The site on this DUF1857-domain-containing protein from Agaricomycetes posed a mixed chemical problem: a binder had to cover aromatic and aliphatic side chains while accommodating polar loops and a helix bearing both kinds of charge.

Target sequence: MSTNNIAGSRRINPPGASPKLTEAQVWKGLEIKARDPADFVPSVTSCEVVKDTEKSVTRVVSFGGNPPITEEIEIHTGAIIYFNSADIGTSITNTLSYDEDGELILTFSFAGGIPGTQASDLPPSREELGKRISAGVQHTISTIRKLVQNGTITV

Starting minibinder, 89 residues: RRRRRGGRGGRRRRRRRRRRRQIIFLIFFEFDLFILYIYDNPDEVSDELADEVKEVEAEFQRAVRNGASDAELMKFAEKIDSLFRRLEQ

Folding the sequences together gives this model.
Amino acid sequence: MSTNNIAGSRRINPPGASPKLTEAQVWKGLEIKARDPADFVPSVTSCEVVKDTEKSVTRVVSFGGNPPITEEIEIHTGAIIYFNSADIGTSITNTLSYDEDGELILTFSFAGGIPGTQASDLPPSREELGKRISAGVQHTISTIRKLVQNGTITV
Amino acid sequence: RRRRRGGRGGRRRRRRRRRRRQIIFLIFFEFDLFILYIYDNPDEVSDELADEVKEVEAEFQRAVRNGASDAELMKFAEKIDSLFRRLEQ
Repeated sequence: MSTNNIAGSRRINPPGASPKLTEAQVWKGLEIKARDPADFVPSVTSCEVVKDTEKSVTRVVSFGGNPPITEEIEIHTGAIIYFNSADIGTSITNTLSYDEDGELILTFSFAGGIPGTQASDLPPSREELGKRISAGVQHTISTIRKLVQNGTITV
Repeated sequence: RRRRRGGRGGRRRRRRRRRRRQIIFLIFFEFDLFILYIYDNPDEVSDELADEVKEVEAEFQRAVRNGASDAELMKFAEKIDSLFRRLEQ
């Protein structure tokens, strides 16, 4: 069984971004996504939070109307959010960091447990897959920017 | 004379359900990535390609509802990858 570990990243505030997002605003957006993912993830059809603390969220989520999965979410404020599910096996992180120039970077990573990677059948290269993942990062950033613009995020 | 299947039978069934769930999650994940790209970059994706992605996703959802095998579902992973390659050209 092969595993496929991959990540994708985007700058929070590329040239021309308006409004510019602060660390606090981005982090609040990630906390919202953890508890209410439907606006960030198109396939999500329902989400119920069954445990909710500053550091830990357990959510029961359906994708495409399928039987729900349970995700255990571990929040390390300002740096990283872990998503794990015994139902899926793949470990996911959202990481917020600063680069050398002081620019905020958002990274999604996917580790272990991705079955069905067809090594013998034209799988995407790691670069191609990373670019595709970065589209999800871009959407999360764009959604958070809209939430700041419409007054949902007020920090 | 009955079989003792609790531990081993439960583990194999649990692995099959987990694998099927992982396959479904992976394929929705890939469709989500494409759909989000369309939403955020509407001028970079033709209407024809955007419509085709949505149609293939609907076919995938029907296949899942109708109990398609893991092998049949994995054909959708190939279809969405093919659609991505058209975008990346």

All structures and effects on binding were computed, not measured. Each step modified the reference, meaning the best design so far.

## Step 1: L26Q, L33W

In binder helix 1, Leu26 contacted target Ile114, and Leu33 lay against target Arg132 and Ile133. Predicted binding was essentially unchanged, so neither substitution was kept. Gln26 only grazed the target while Trp33 added target Phe110, possibly offsetting the loss.

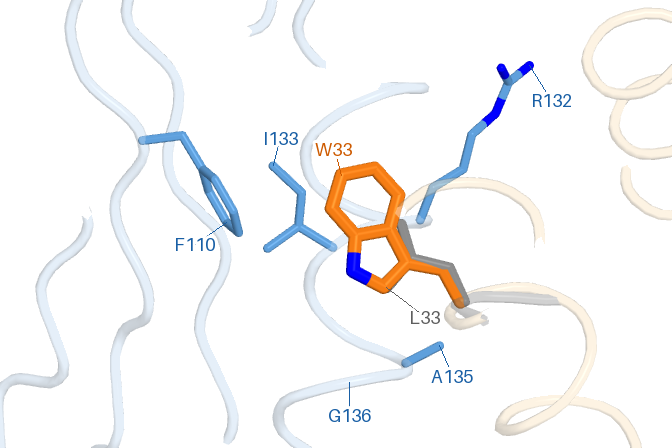
L33W near target Phe110, Arg132 and Ile133, with the old side chain gray, the new one orange and target residues blue. Each close-up shows one of several predicted models, with close polar atoms joined by dashes; only those that persist from model to model count as bonds in the text.

## Step 2: R18K, D32N

Binder Arg18 skimmed target Ala86 and Asp87. Further along helix 1, Asp32 rested on target Pro42 and Ser43, hydrogen-bonding to the serine's backbone and side chain. The pair was expected to reduce affinity sharply. Asn32 kept only the side-chain bond, suggesting that the carboxylate fitted this loop better than an amide.

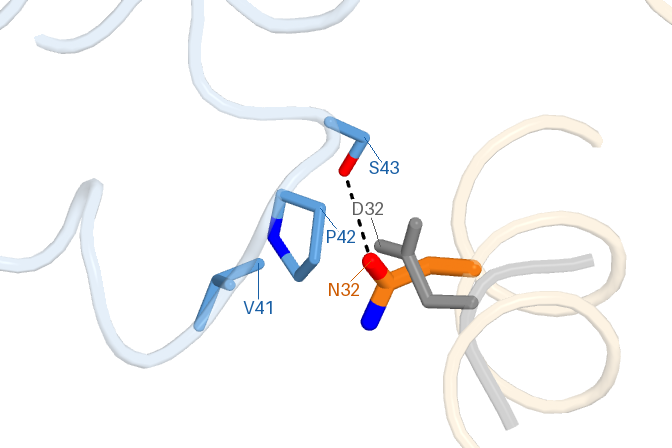
D32N beside target Val41, Pro42 and Ser43.

## Step 3: F25M, D32T

Phe25, in binder helix 1, contacted target Phe63 and Ile88, while Asp32 held the target's Ser43 loop. Predicted binding was weaker. Met25 lost Ile88, and Thr32 retained just one hydrogen bond to Ser43; either loss could have been responsible.

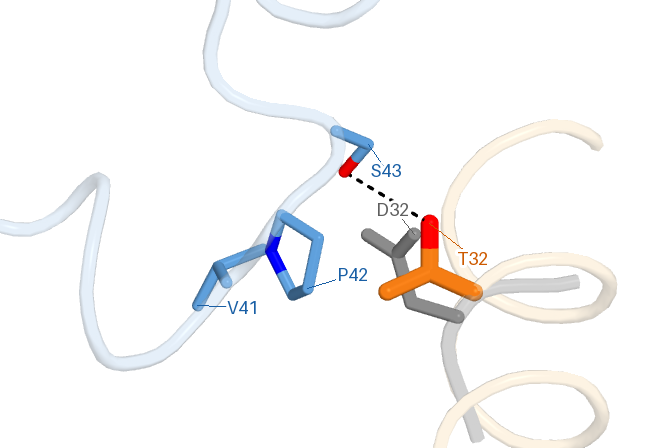
D32T with target Val41, Pro42 and Ser43.

## Step 4: D32V, M74Y

Binder Asp32 bonded to target Ser43, and Met74, in helix 3, touched target Gly116. Replacing both weakened predicted binding. Tyr74 found no stable partner, and Val32 hardly met the loop, probably because its nonpolar side chain could not accept hydrogen bonds.

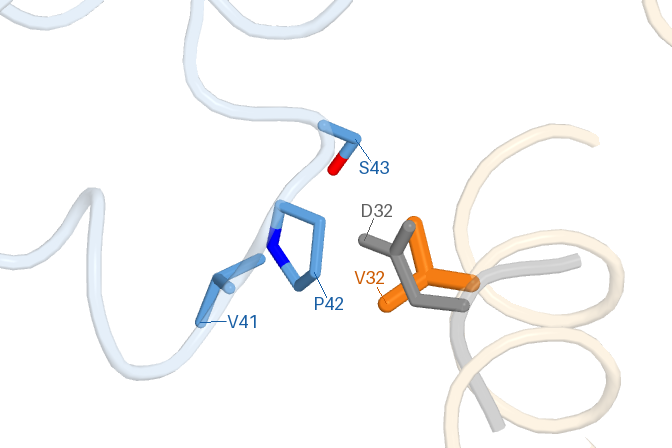
D32V near target Val41, Pro42 and Ser43.

## Step 5: F25S, L33V

Binder Phe25 covered target Phe63 and Ile88, and Leu33 met target Arg132 and Ile133. Predicted binding became much weaker. Ser25 merely brushed Ile88 and Val33 lost Ile133, so the smaller side chains probably left hydrophobic surface uncovered.

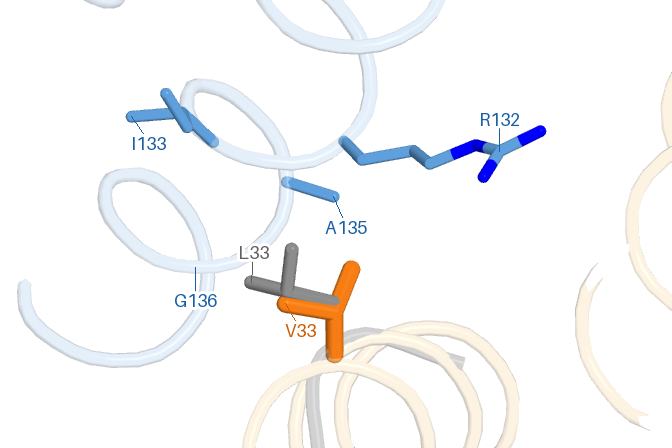
L33V beside target Arg132 and Ile133.

## Step 6: F29Q, Y39E

In binder helix 1, Phe29 contacted target Phe110, while Tyr39 touched target His139 and hydrogen-bonded to Lys146. The substitutions were expected to enhance affinity, and this design became the reference. Both new residues made only faint contact, leaving no local explanation. The benefit may have been indirect: binder Gln22 gained hydrogen bonds to target Thr90 and the Gly112 backbone, and binder Phe25 reached Thr90.

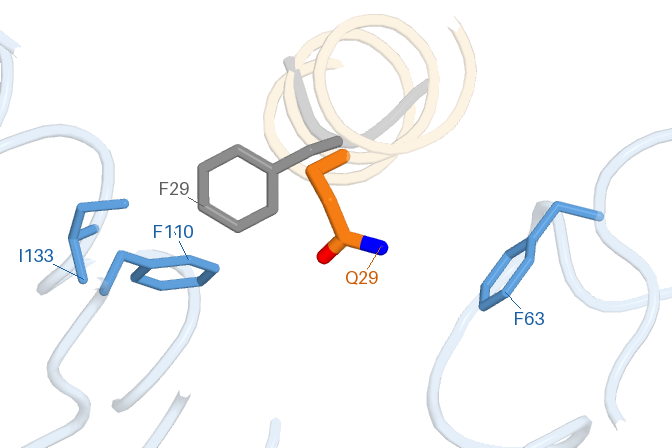
F29Q with target Phe63, Phe110 and Ile133.

## Step 7: E30T, E88R

Binder Glu30 grazed target Ile114, and Glu88, in helix 3, formed a salt bridge with target Arg132 near Glu128. Predicted binding was far weaker than for the reference. Thr30 lost contact, and Arg88 paired with Glu128 but approached target Lys131. That repulsion and the lost Arg132 bridge may have contributed, along with two hydrogen bonds lost by binder Gln22.

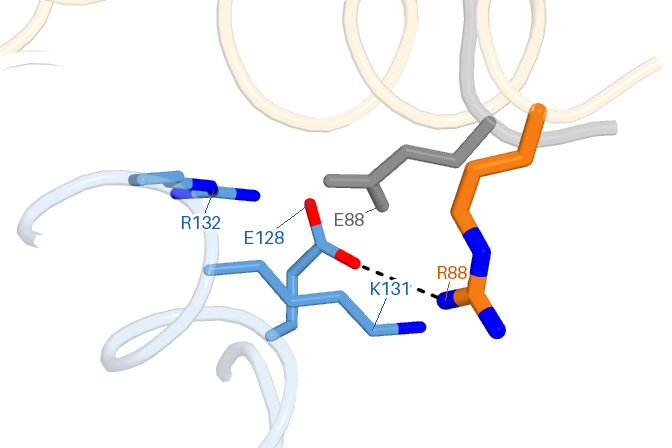
E88R among target Glu128, Lys131 and Arg132.

## Step 8: R21K, L36W

In binder helix 1, Arg21 formed a salt bridge with target Asp87, and Leu36 contacted target Pro42 and His139. The changes were expected to reduce affinity. Lys21 preserved the bridge, while Trp36 added target Val41, Gly136 and a hydrogen bond to the Phe40 backbone. Its bulk may have shifted the helix, since binder Gln22 lost its bond to target Thr90.

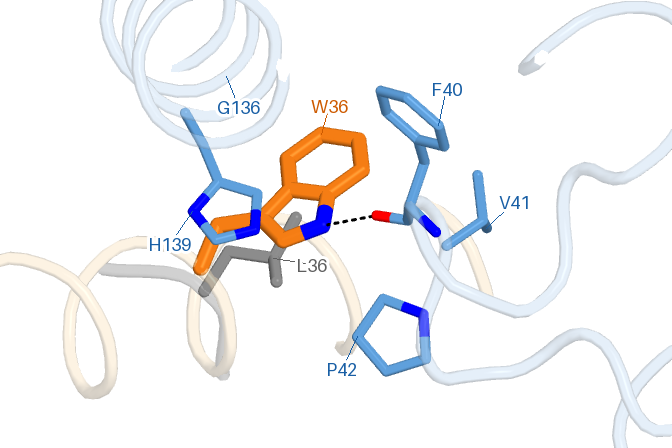
L36W with target Phe40, Val41, Pro42 and His139.

## Step 9: R18L, E30R

In the reference, binder Arg18 lay on target Asp87 and Ile88, and Glu30 skimmed target Ile114. Weaker predicted binding followed. Leu18 lost contact, and Arg30 bonded to the target's Pro115 backbone but came close to target Arg132, probably an unfavorable meeting of positive charges.

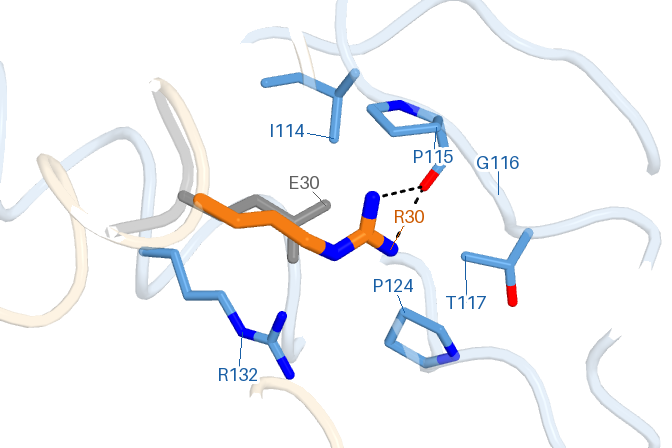
E30R near target Ile114, Pro115 and Arg132.

## Step 10: I23M, I24N

Ile23 and Ile24, in binder helix 1, lightly touched target Pro115 and Asn66, respectively. Predicted affinity stayed about level, and the reference stood. Met23 brushed target Gln118 and Asn24 had no lasting contact, consistent with both positions being peripheral.

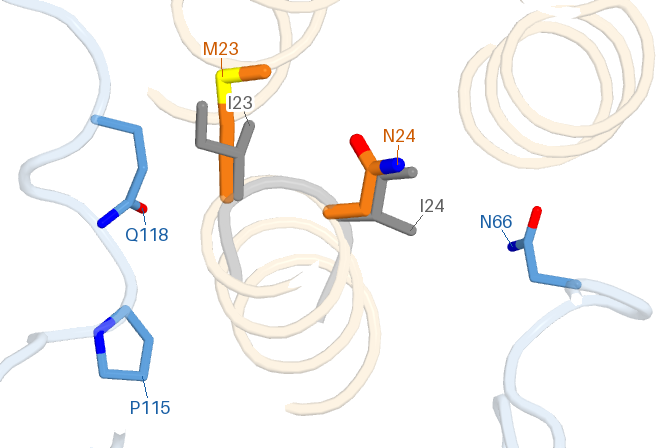
I23M and I24N with target Asn66, Pro115 and Gln118.

## Step 11: F25Y, F84Y

Binder Phe25 sat among target Phe63, Ile69, Ile88, Thr90 and Ile92; Phe84, in helix 3, leaned on target Arg132. Adding the two hydroxyls weakened predicted binding. Tyr84 kept its contact, but Tyr25 lost Ile92 and binder Gln22 lost two hydrogen bonds. The largely nonpolar pocket may have accommodated a hydroxyl poorly.

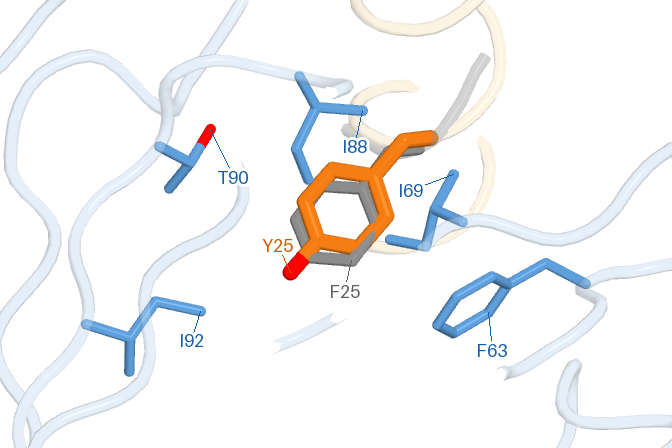
F25Y among target Phe63, Ile69, Ile88, Thr90 and Ile92.

## Step 12: L36M, M74S

Binder Leu36 contacted target Pro42 and His139, while Met74 only grazed target Ile114 and Thr117. Predicted binding was stronger, and both substitutions entered the reference. Met36 added target Val41, perhaps because its flexible chain could follow the surface, and Ser74 made no stable contact. Binder Leu26 and Gln29 also gained target Gln118 and Pro115, respectively. Neither substitution could be credited alone.

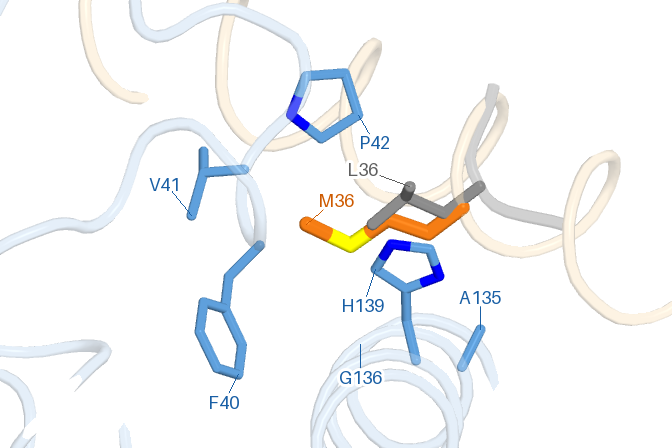
L36M beside target Val41, Pro42 and His139.

## Step 13: N41I, R85G

Asn41, in a binder loop, hydrogen-bonded to target Gln138, and Arg85, in helix 3, to the target's Leu122 backbone. This pair was expected to reduce affinity greatly. Neither replacement engaged the target. The missing bonds probably mattered, and glycine may also have loosened the helix.

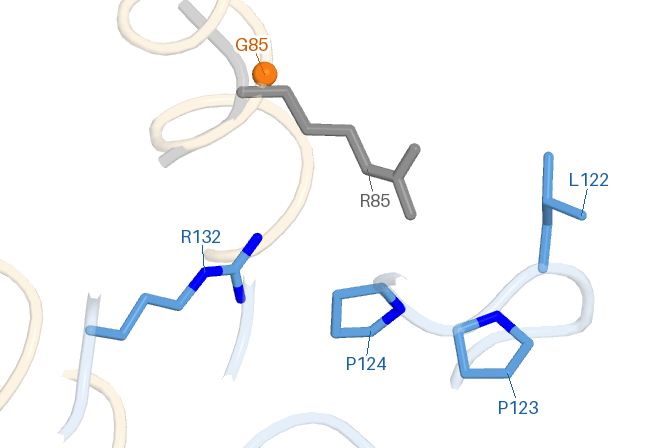
R85G near target Leu122, Pro123, Pro124 and Arg132.

## Step 14: D32E, A77L

Binder Asp32 held target Pro42 and Ser43, and Ala77, in helix 3, met target Gln118 and Ala119. The variant's predicted binding was much weaker. Glu32 kept both Ser43 bonds but traded Pro42 for Val41, Leu77 lost contact, and binder Gln22 lost two hydrogen bonds. The longer side chains may have displaced the binder.

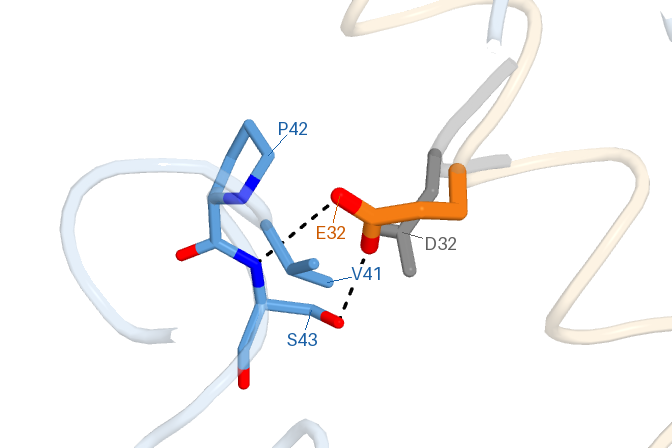
D32E with target Val41, Pro42 and Ser43.

## Step 15: I35W, N41S

Ile35, in binder helix 1, rested on target Pro42, and Asn41 bonded to target Gln138. Predicted binding came out weaker. Trp35 gained no partner, Ser41 lost the bond, and binder Asp40 released target His139, suggesting that this polar edge had been disturbed.

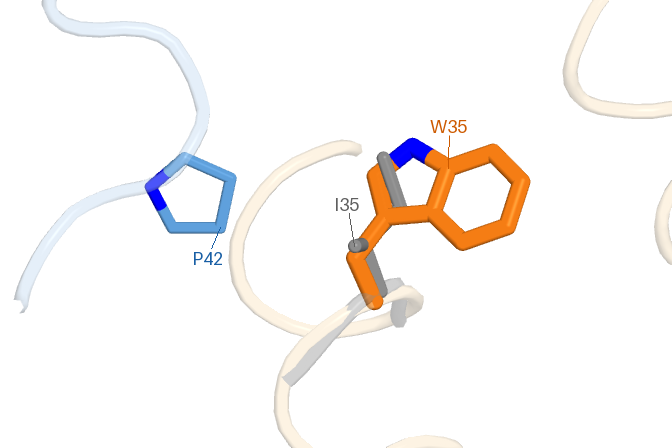
I35W beside target Pro42.

## What the predictions favored

The best design came from step 12 and carried F29Q, L36M, Y39E and M74S. Its predicted binding was far stronger than the starting design's, and its interface was modelled with confidence.

Final sequence: RRRRRGGRGGRRRRRRRRRRRQIIFLIFQEFDLFIMYIEDNPDEVSDELADEVKEVEAEFQRAVRNGASDAELSKFAEKIDSLFRRLEQ

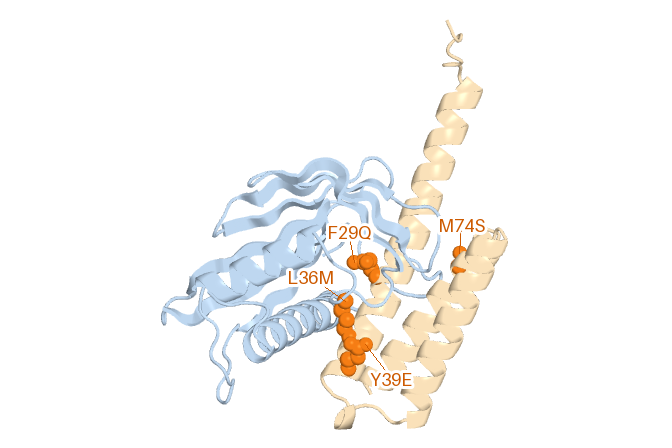
The final complex, with the target pale blue, the binder pale orange and side chains that differ from the start as orange spheres.

Because substitutions came in pairs, preferences at single positions remained inferences. Binder helix 1 carried most of the interface. There the predictions favored phenylalanine at 25 in the pocket around target Phe63, a hydrophobic residue at least as large as leucine at 33, and flexible methionine at 36. They also favored a short carboxylate at 32 for target Ser43, and glutamine at 22 bonded to target Thr90 and Gly112. Polar Gln29 and Glu39 together were preferred to the original aromatics.

Beyond that helix, the favored binder kept Asn41 for target Gln138, small residues at 74 and 77, Arg85 for the target's Leu122 backbone, and Glu88 for target Arg132. The predictions disfavored designs that replaced binder Asp32 or Phe25, put tryptophan at 35 or 36, reversed the charge at 30 or 88, or removed the hydrogen bonds at 41 and 85.